The starting design is a 65-residue minibinder that has no reliably modelled position on its target, a beta-hydroxyacyl-ACP dehydratase from an unclassified member of Candidatus Omnitrophota. All structures here are computed models, and all outcomes are predictions drawn from them rather than measurements.

Target sequence: MRWDLIDRFEVLKKGEYSRAKKHFTGKEDFFSEHFSGQPLVPEPLFIEMIAQTGGVLLGLGIDFKKEVILAKVAKARFFRPVAPPCHFTVEALIDEQREEGAWISGTIKLEDTPVAEATLLLVTMDSLTGGKNGRIVFNDTFLRHFDVYQVARMSEVLK

Starting binder sequence: SKEELKKIRIENFDKNREKIREKLIEKGFPDEEIDMDKVKELFIKALDILLDSGEYDASVLFFLI

Computed backbone of the complex, before any changes:
Amino acid sequence: MRWDLIDRFEVLKKGEYSRAKKHFTGKEDFFSEHFSGQPLVPEPLFIEMIAQTGGVLLGLGIDFKKEVILAKVAKARFFRPVAPPCHFTVEALIDEQREEGAWISGTIKLEDTPVAEATLLLVTMDSLTGGKNGRIVFNDTFLRHFDVYQVARMSEVLK
Amino acid sequence: SKEELKKIRIENFDKNREKIREKLIEKGFPDEEIDMDKVKELFIKALDILLDSGEYDASVLFFLI
């Protein structure tokens, strides 16, 4: 499933900030590709988690009318190896937004301990299909799965 | 220069169009719906943002989130 790297969004402050949660049990398929008795979360997955957390935030700001592409990883730091089981908090901030996309700063924590951070360029792309086929990433399945507008509405109340 | 780097990156895009298309299909874009001229336009927009930000040692990725 495309959205296997996010369990839920806790906060979606349009144009500003998002927070998501993710749990790995250790039974996920990508752990079986490691050898030895203690697999680690692959560092590229941290980048993908930040990109999805920031990408949904950017998509919300444009009412999911465009798709979002990860165009660049400008800075990435990985502070420590992480073994499952693990629960992550993933946060994203919009640093600079243009019509074409945005720079995103993201962090991943185990509880309060930082494990990764990255600065990403995300860009937006018009859907090529419009009507019949709709959007590929930000489709009806996505909208039902995460309930993003309700999370965003509740995030506005909390200010 | 920025202009020379941009030109080289665009030439590399054109050289690798089919590989880029295959990567997009792998990431979930339907084959019939990919307009590689639109993808190139997106690539150039991303490259302009990177160069304006002073990021000269950057390659542009195409990961559908």
């Amino acid at each position: 499933m495309r959205w296997d790297l996010i369990d839920r969004f806790e906060v979606l402050k349009k144009g500003e900030y998002s927070r998501a949660k993710k749990h790995f049990t250790g039974k996920e398929d990508f752990f079986s590709e490691h050898f030895s008795g203690q697999p680690l979360v692959p560092e590229p997955l941290f980048i993908e988690m930040i990109a999805q957390t920031g990408g949904v935030l950017l998509g919300l700001g444009i009412d999911f009318k465009k798709e979002v592409i990860l165009a660049k990883v400008a800075k990435a730091r990985f502070f420590r190896p992480v073994a499952p089981p693990c629960h992550f908090t993933v946060e994203a901030l919009i640093d600079e937004q243009r019509e074409e996309g945005a720079w995103i700063s993201g962090t991943i924590k185990l509880e309060d301990t930082p494990v990764a951070e990255a600065t990403l360029l995300l860009v937006t792309m018009d859907s090529l299909t419009g009507g019949k086929n709709g959007r590929i990433v930000f489709n009806d399945t996505f909208l039902r799965h995460f309930d993003v507008y309700q999370v965003a509405r509740m995030s506005e109340v909390l200010k | 220069s920025k202009e020379e780097l941009k030109k080289i990156r665009i030439e590399n895009f054109d050289k690798n169009r089919e590989k880029i298309r295959e990567k997009l299909i792998e990431k979930g874009f339907p084959d019939e719906e990919i307009d590689m001229d639109k993808v190139k336009e997106l690539f150039i927009k991303a490259l302009d943002i990177l160069l304006d930000s002073g990021e000269y040692d950057a390659s542009v990725l195409f990961f559908l989130i």

The first design changes K to M at position 38 and D to N at position 52, both in the binder's second helix and neither with assignable contacts. It comes out behind the start in the prediction. The binder is still not placed with confidence, so contacts cannot explain the loss.

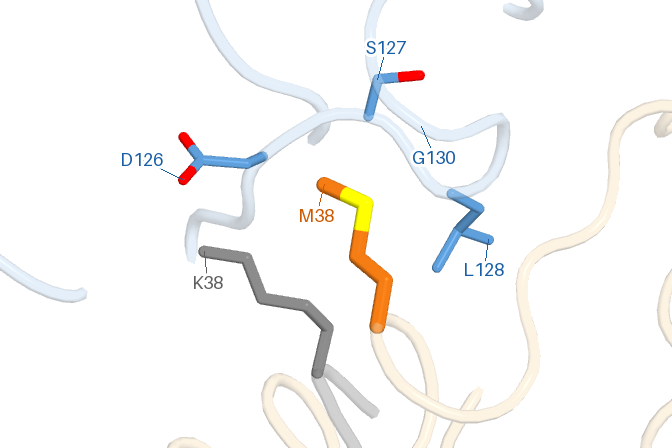
K to M at binder position 38, with the old side chain gray, the new one orange, and target D126, S127, L128 and G130 blue. Each close-up shows one of several predicted models, with close polar atoms joined by dashes; the discussion ignores those that don't recur across predictions.

Again from the start, the same helix receives E to N at position 33 and L to F at position 50, where the original partners are also unknown. Predicted affinity decreases. Removing a charge and enlarging a nonpolar side chain leave the placement unresolved.

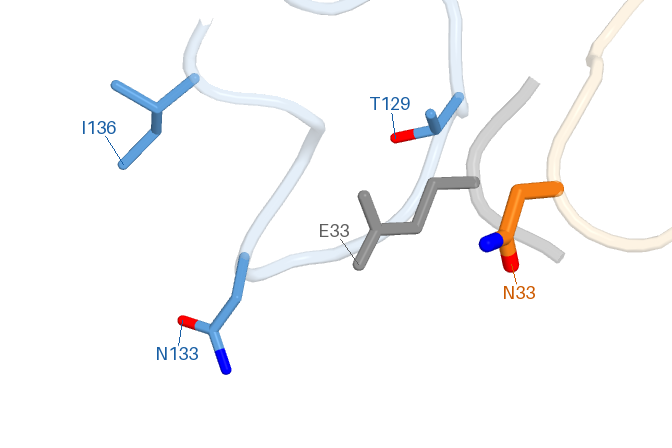
E to N at binder position 33, with target T129, N133 and I136.

The next design pairs K to N at position 45, in the second helix, with V to Y at position 60, in the following loop. Neither original residue has a defined partner. The design is inferior to the start by the score, and its model is too uncertain to show why.

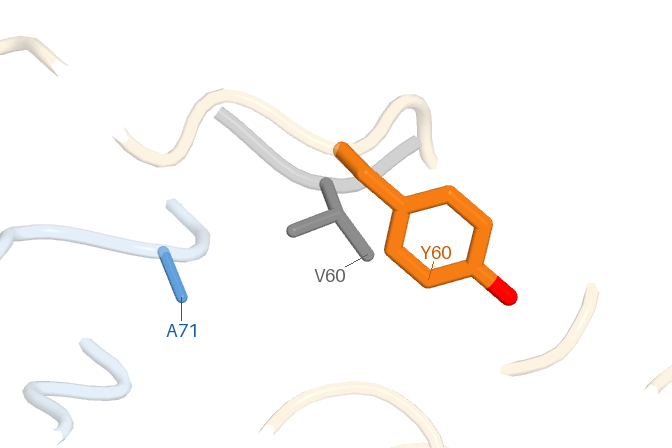
V to Y at binder position 60, with target A71.

A single mutation, A to D at position 46, puts a charge on a small helical residue of unknown surroundings. The result is a predicted loss, and the start remains the current lead. No dependable binding mode appears, although aspartate's poor helix propensity may contribute.

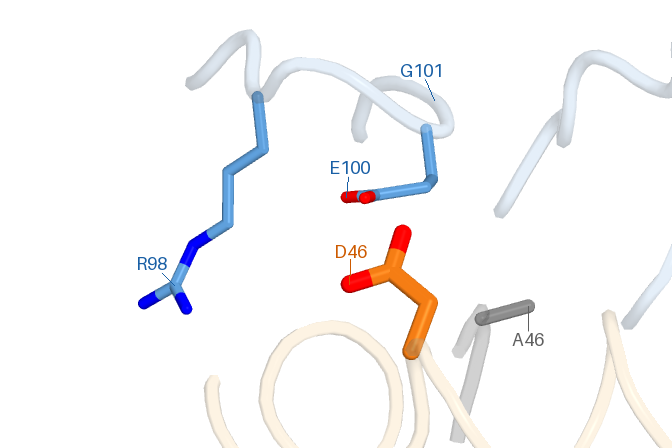
A to D at binder position 46, with target R98, E100 and G101 and the old binder laid onto the new pose.

Two nonpolar residues without established contacts change next: L to F at position 42, in the second helix, and I to V at position 65, the C-terminus. This design comes out ahead in the prediction and becomes the current lead, now with a well-defined interface. Binder F42 rests on target I69, A71, V123 and M125. Binder V65 sits against target A51, Q52, V68, I69 and L70, and makes a main-chain hydrogen bond with that V68. The pair plausibly anchors the binder on the target's nonpolar strands, though their contributions cannot be separated.

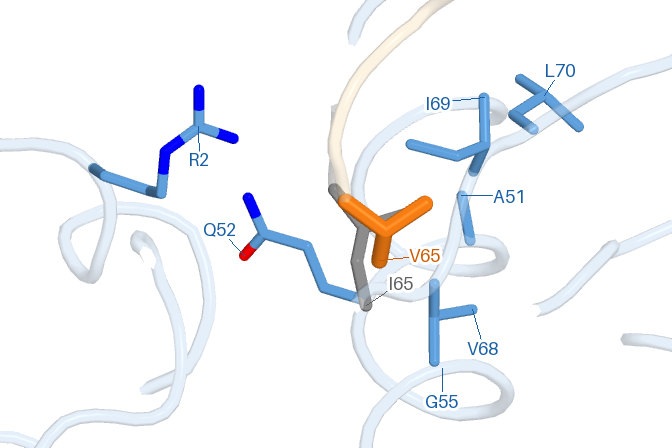
I to V at binder position 65, with target A51, Q52, V68, I69 and L70.

In this lead, binder K45 lies against target E100 and V123, near the like charge of target K66, while binder A46 grazes target A71, L121 and V123. Changing K to E at position 45 and A to M at position 46 brings a large predicted loss, and the binder no longer settles on the target. Glutamate may be repelled by target E100, or methionine may be too bulky where the helix meets the strands.

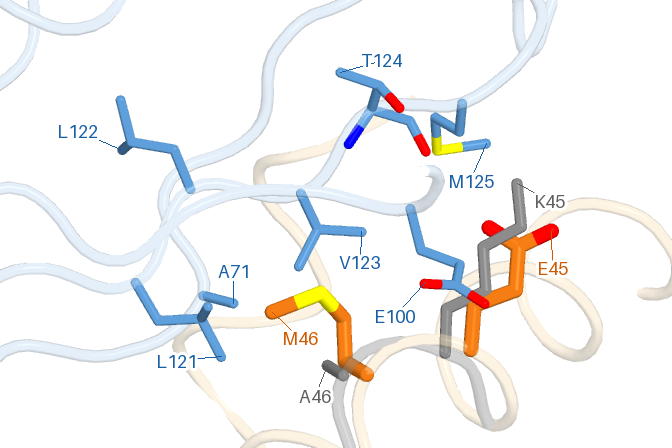
K to E at binder position 45 and A to M at position 46, laid onto the earlier pose, with target A71, E100, L121 and V123.

The following design makes V to I at position 60, which only brushes target A71, and F to I at position 63, a strand residue contacting target E48 and L70. Predicted affinity increases, and both mutations are kept. Binder I60 remains marginal, while I63 retains the packing and backbone pairing with target L70 but leaves target E48. Binder A58 now meets target K72, to which binder D57 and S59 lose their hydrogen bonds. Isoleucine's preference for strands may help, but the contacts alone do not explain the gain.

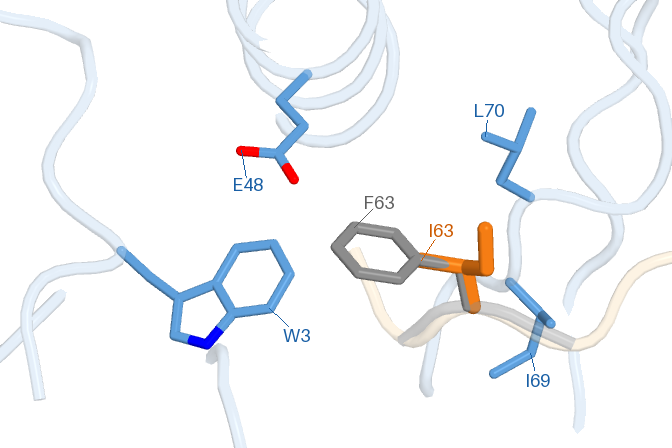
F to I at binder position 63, with target W3, E48, I69 and L70.

Next along the binder strand, L64 touches target E67, I69 and V137. Mutating L to P at position 64 is expected to enhance affinity, and this design takes the lead. Of those partners, proline keeps only target I69, but its backbone accepts a hydrogen bond from target R2. Its ring may hold the end of the chain in a suitable shape.

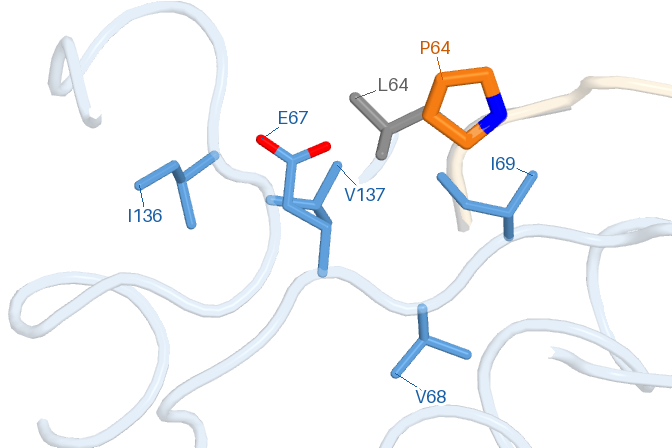
L to P at binder position 64, with target E67, I69 and V137.

In the second helix, D to E at position 35 lengthens an acidic side chain that scarcely reaches target L128. The design falls behind the current lead in the prediction. Glutamate makes the same faint contact, so the cause is unclear, though a carboxylate has little to offer a leucine.

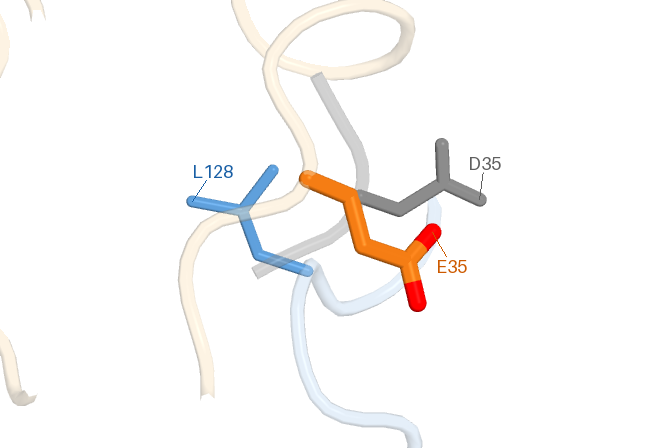
D to E at binder position 35, with target L128.

Another design combines K to I at position 45 with V to L at position 65. The lysine still sits by target K66, E100 and V123, and the valine contacts target R2, A51, Q52, V68, I69, L70 and F138. The pair is superior by the score and is carried forward. Binder I45 keeps target E100 and V123 without the like charge, while L65 lies against target A51, V68, L122 and F138 and preserves the backbone bond to V68. Binder E41 replaces F62 on target M125, and binder K38 and P64 lose target S127 and I69, respectively. Relieved repulsion, leucine's longer reach or both could be responsible.

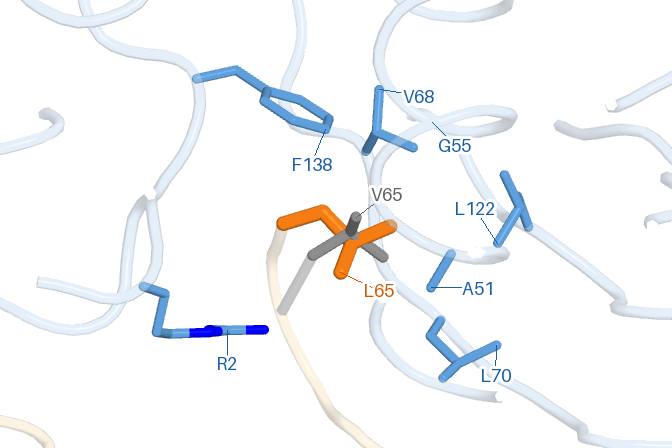
V to L at binder position 65, with target A51, V68, L122 and F138.

Binder L50 rests on target K72, W103 and L121, and binder S59, in the loop, skims target A71 and K72. Changing L to M at position 50 and S to D at position 59 yields a predicted gain and a new lead. Methionine keeps the same partners, D59 hydrogen-bonds through its backbone to target K72, and binder E55 and D57 also close against that lysine. An acidic loop probably suits the positive charge, although the flexible methionine may also fit better.

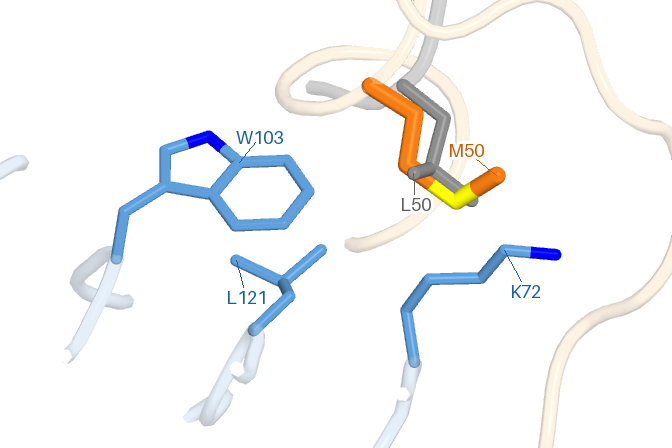
L to M at binder position 50, with target K72, W103 and L121.

At the end of the second helix, binder D52 forms a salt bridge with target R98, and binder S53 hydrogen-bonds to target R98 and W103. With D to G at position 52 and S to R at position 53, predicted affinity decreases. The arginine pairs with target E96 and stays on target W103, but glycine hardly reaches target R98. Binder L65 gains a backbone bond to target V137, while binder E33 and D57 lose packing on target K132 and K72, respectively. The new salt bridge seemingly fails to repay the lost polar contacts, and glycine may weaken the helix.

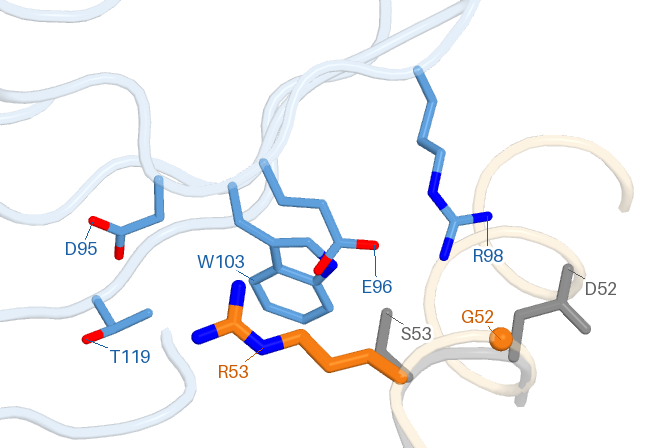
D to G at binder position 52 and S to R at position 53, with target E96, R98 and W103.

The binder aspartate that grazes target L128 changes again, this time D to F at position 35. The design comes out ahead in the prediction and becomes the current lead. The ring lies on target L128 and T129, binder L65 gains a backbone bond to target V137, and binder E33 leaves target K132. Given the earlier result with glutamate, this target loop appears to prefer a broad nonpolar surface to an acid.

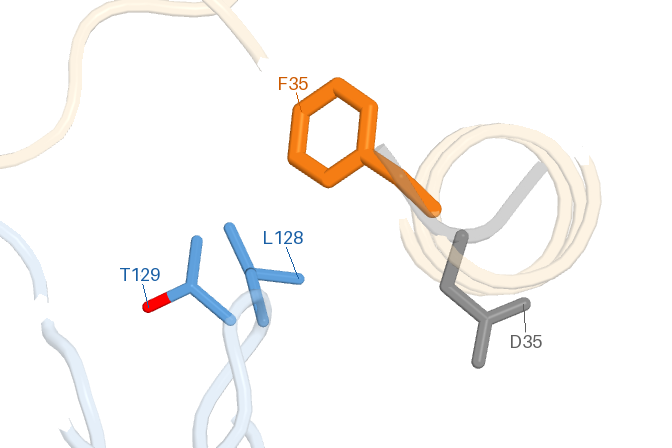
D to F at binder position 35, with target L128 and T129.

Binder F42 covers target I69, A71, V123 and M125, while binder D57 forms a salt bridge with target K72. Together, F to L at position 42 and D to Y at position 57 are expected to reduce affinity greatly. Leucine no longer reaches target A71, and tyrosine touches target K72 without pairing with its charge. Binder F35, E55 and L65 lose their links to target T129, K72 and V137, respectively, though binder K38 gains target M125 and I60 closes on target A71. The missing ring, the missing charge or both may loosen the wider interface.

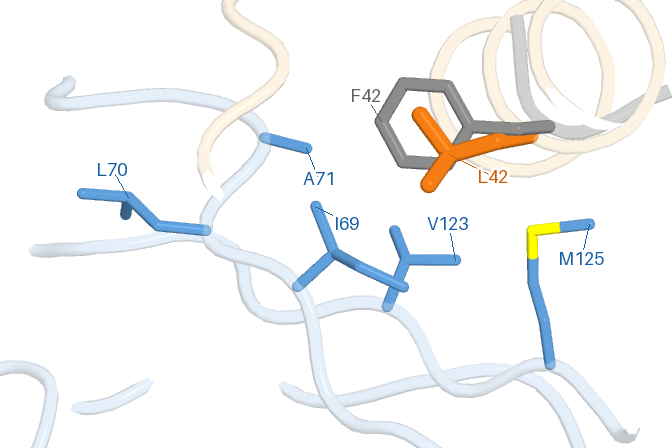
F to L at binder position 42, with target I69, A71, V123 and M125.

The mutation M to R at position 50 alters a side chain lying among target K72, W103 and L121. It is far inferior by the score, and the binder's placement becomes uncertain. A positive charge is probably ill suited to a largely nonpolar site bordered by lysine.

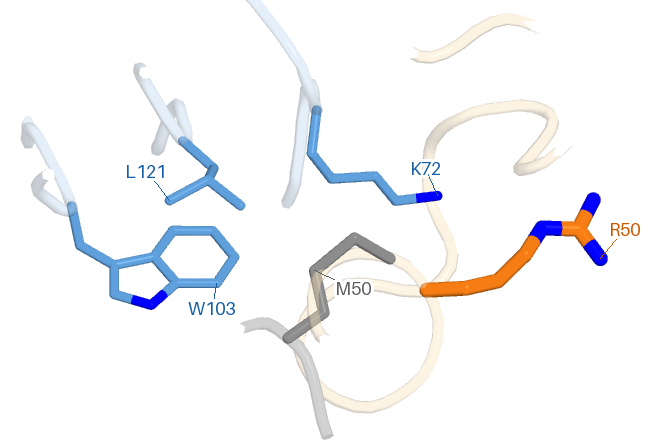
M to R at binder position 50, laid onto the earlier pose, with target K72, W103 and L121.

Where the binder's loop joins its strand, L61 contacts target L70, A71 and K72 and pairs with the A71 backbone, while binder F62 lies on target I69 and L128. Changing L to Q at position 61 and F to R at position 62 causes a large predicted loss. Glutamine only brushes target A71, and arginine turns to target L70 and a salt bridge with target E48. Binder I63 loses its backbone bond to target L70, and binder I49 and D57 lose packing on target W103 and K72, respectively. The polar pair likely pulls the strand out of alignment.

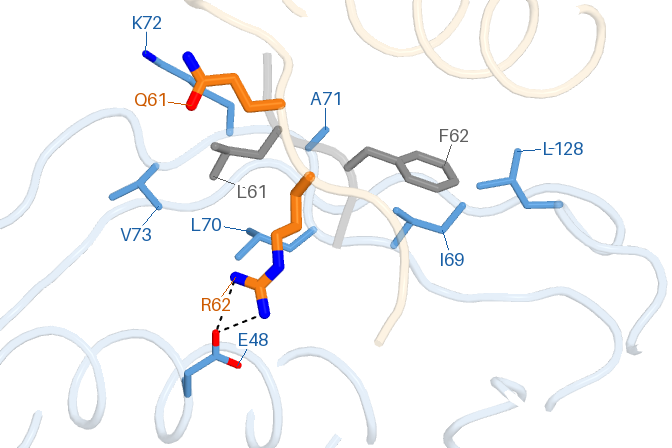
L to Q at binder position 61 and F to R at position 62, with target E48, I69, L70, A71 and L128.

The best design overall is therefore the one that introduces D to F at position 35. It differs from the start by carrying F35, F42, I45, M50, D59, I60, I63, P64 and L65, and it comes out far ahead in the prediction, with a confidently modelled interface.

Final binder sequence: SKEELKKIRIENFDKNREKIREKLIEKGFPDEEIFMDKVKEFFIIALDIMLDSGEYDADILFIPL

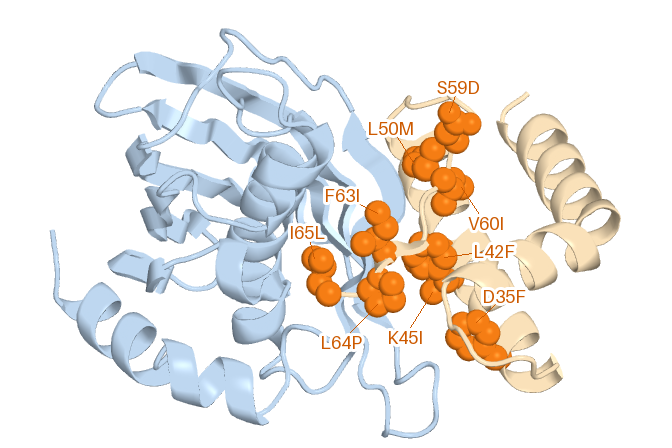
The final complex, with the target pale blue, the binder pale orange, and side chains that differ from the start as orange spheres.

Against this target, the predictions favor a helix that presents a nonpolar face to the strands. Binder F42 covers the patch around target I69 and V123, I45 sits uncharged beside target E100, and I49 and M50 meet target W103 and L121. An aromatic residue at binder position 35 extends this face to target L128 and T129. The predictions also favor backbone pairing of binder positions 61, 63 and 65 with target A71, L70 and V68, supported by nonpolar side chains and a proline at 64. Acidic residues suit the rim, where binder D52 meets target R98 and D57 meets target K72.

Of the retained mutations, only those giving F35 and P64 are tested alone, so the others share their credit. The single changes to avoid are arginine at binder position 50, glutamate at 35 and, on evidence from an unplaced binder, aspartate at 46. Paired mutations further argue against an acid at 45 with bulk at 46, polar residues at 61 and 62, giving up D52 with S53, and giving up F42 with D57.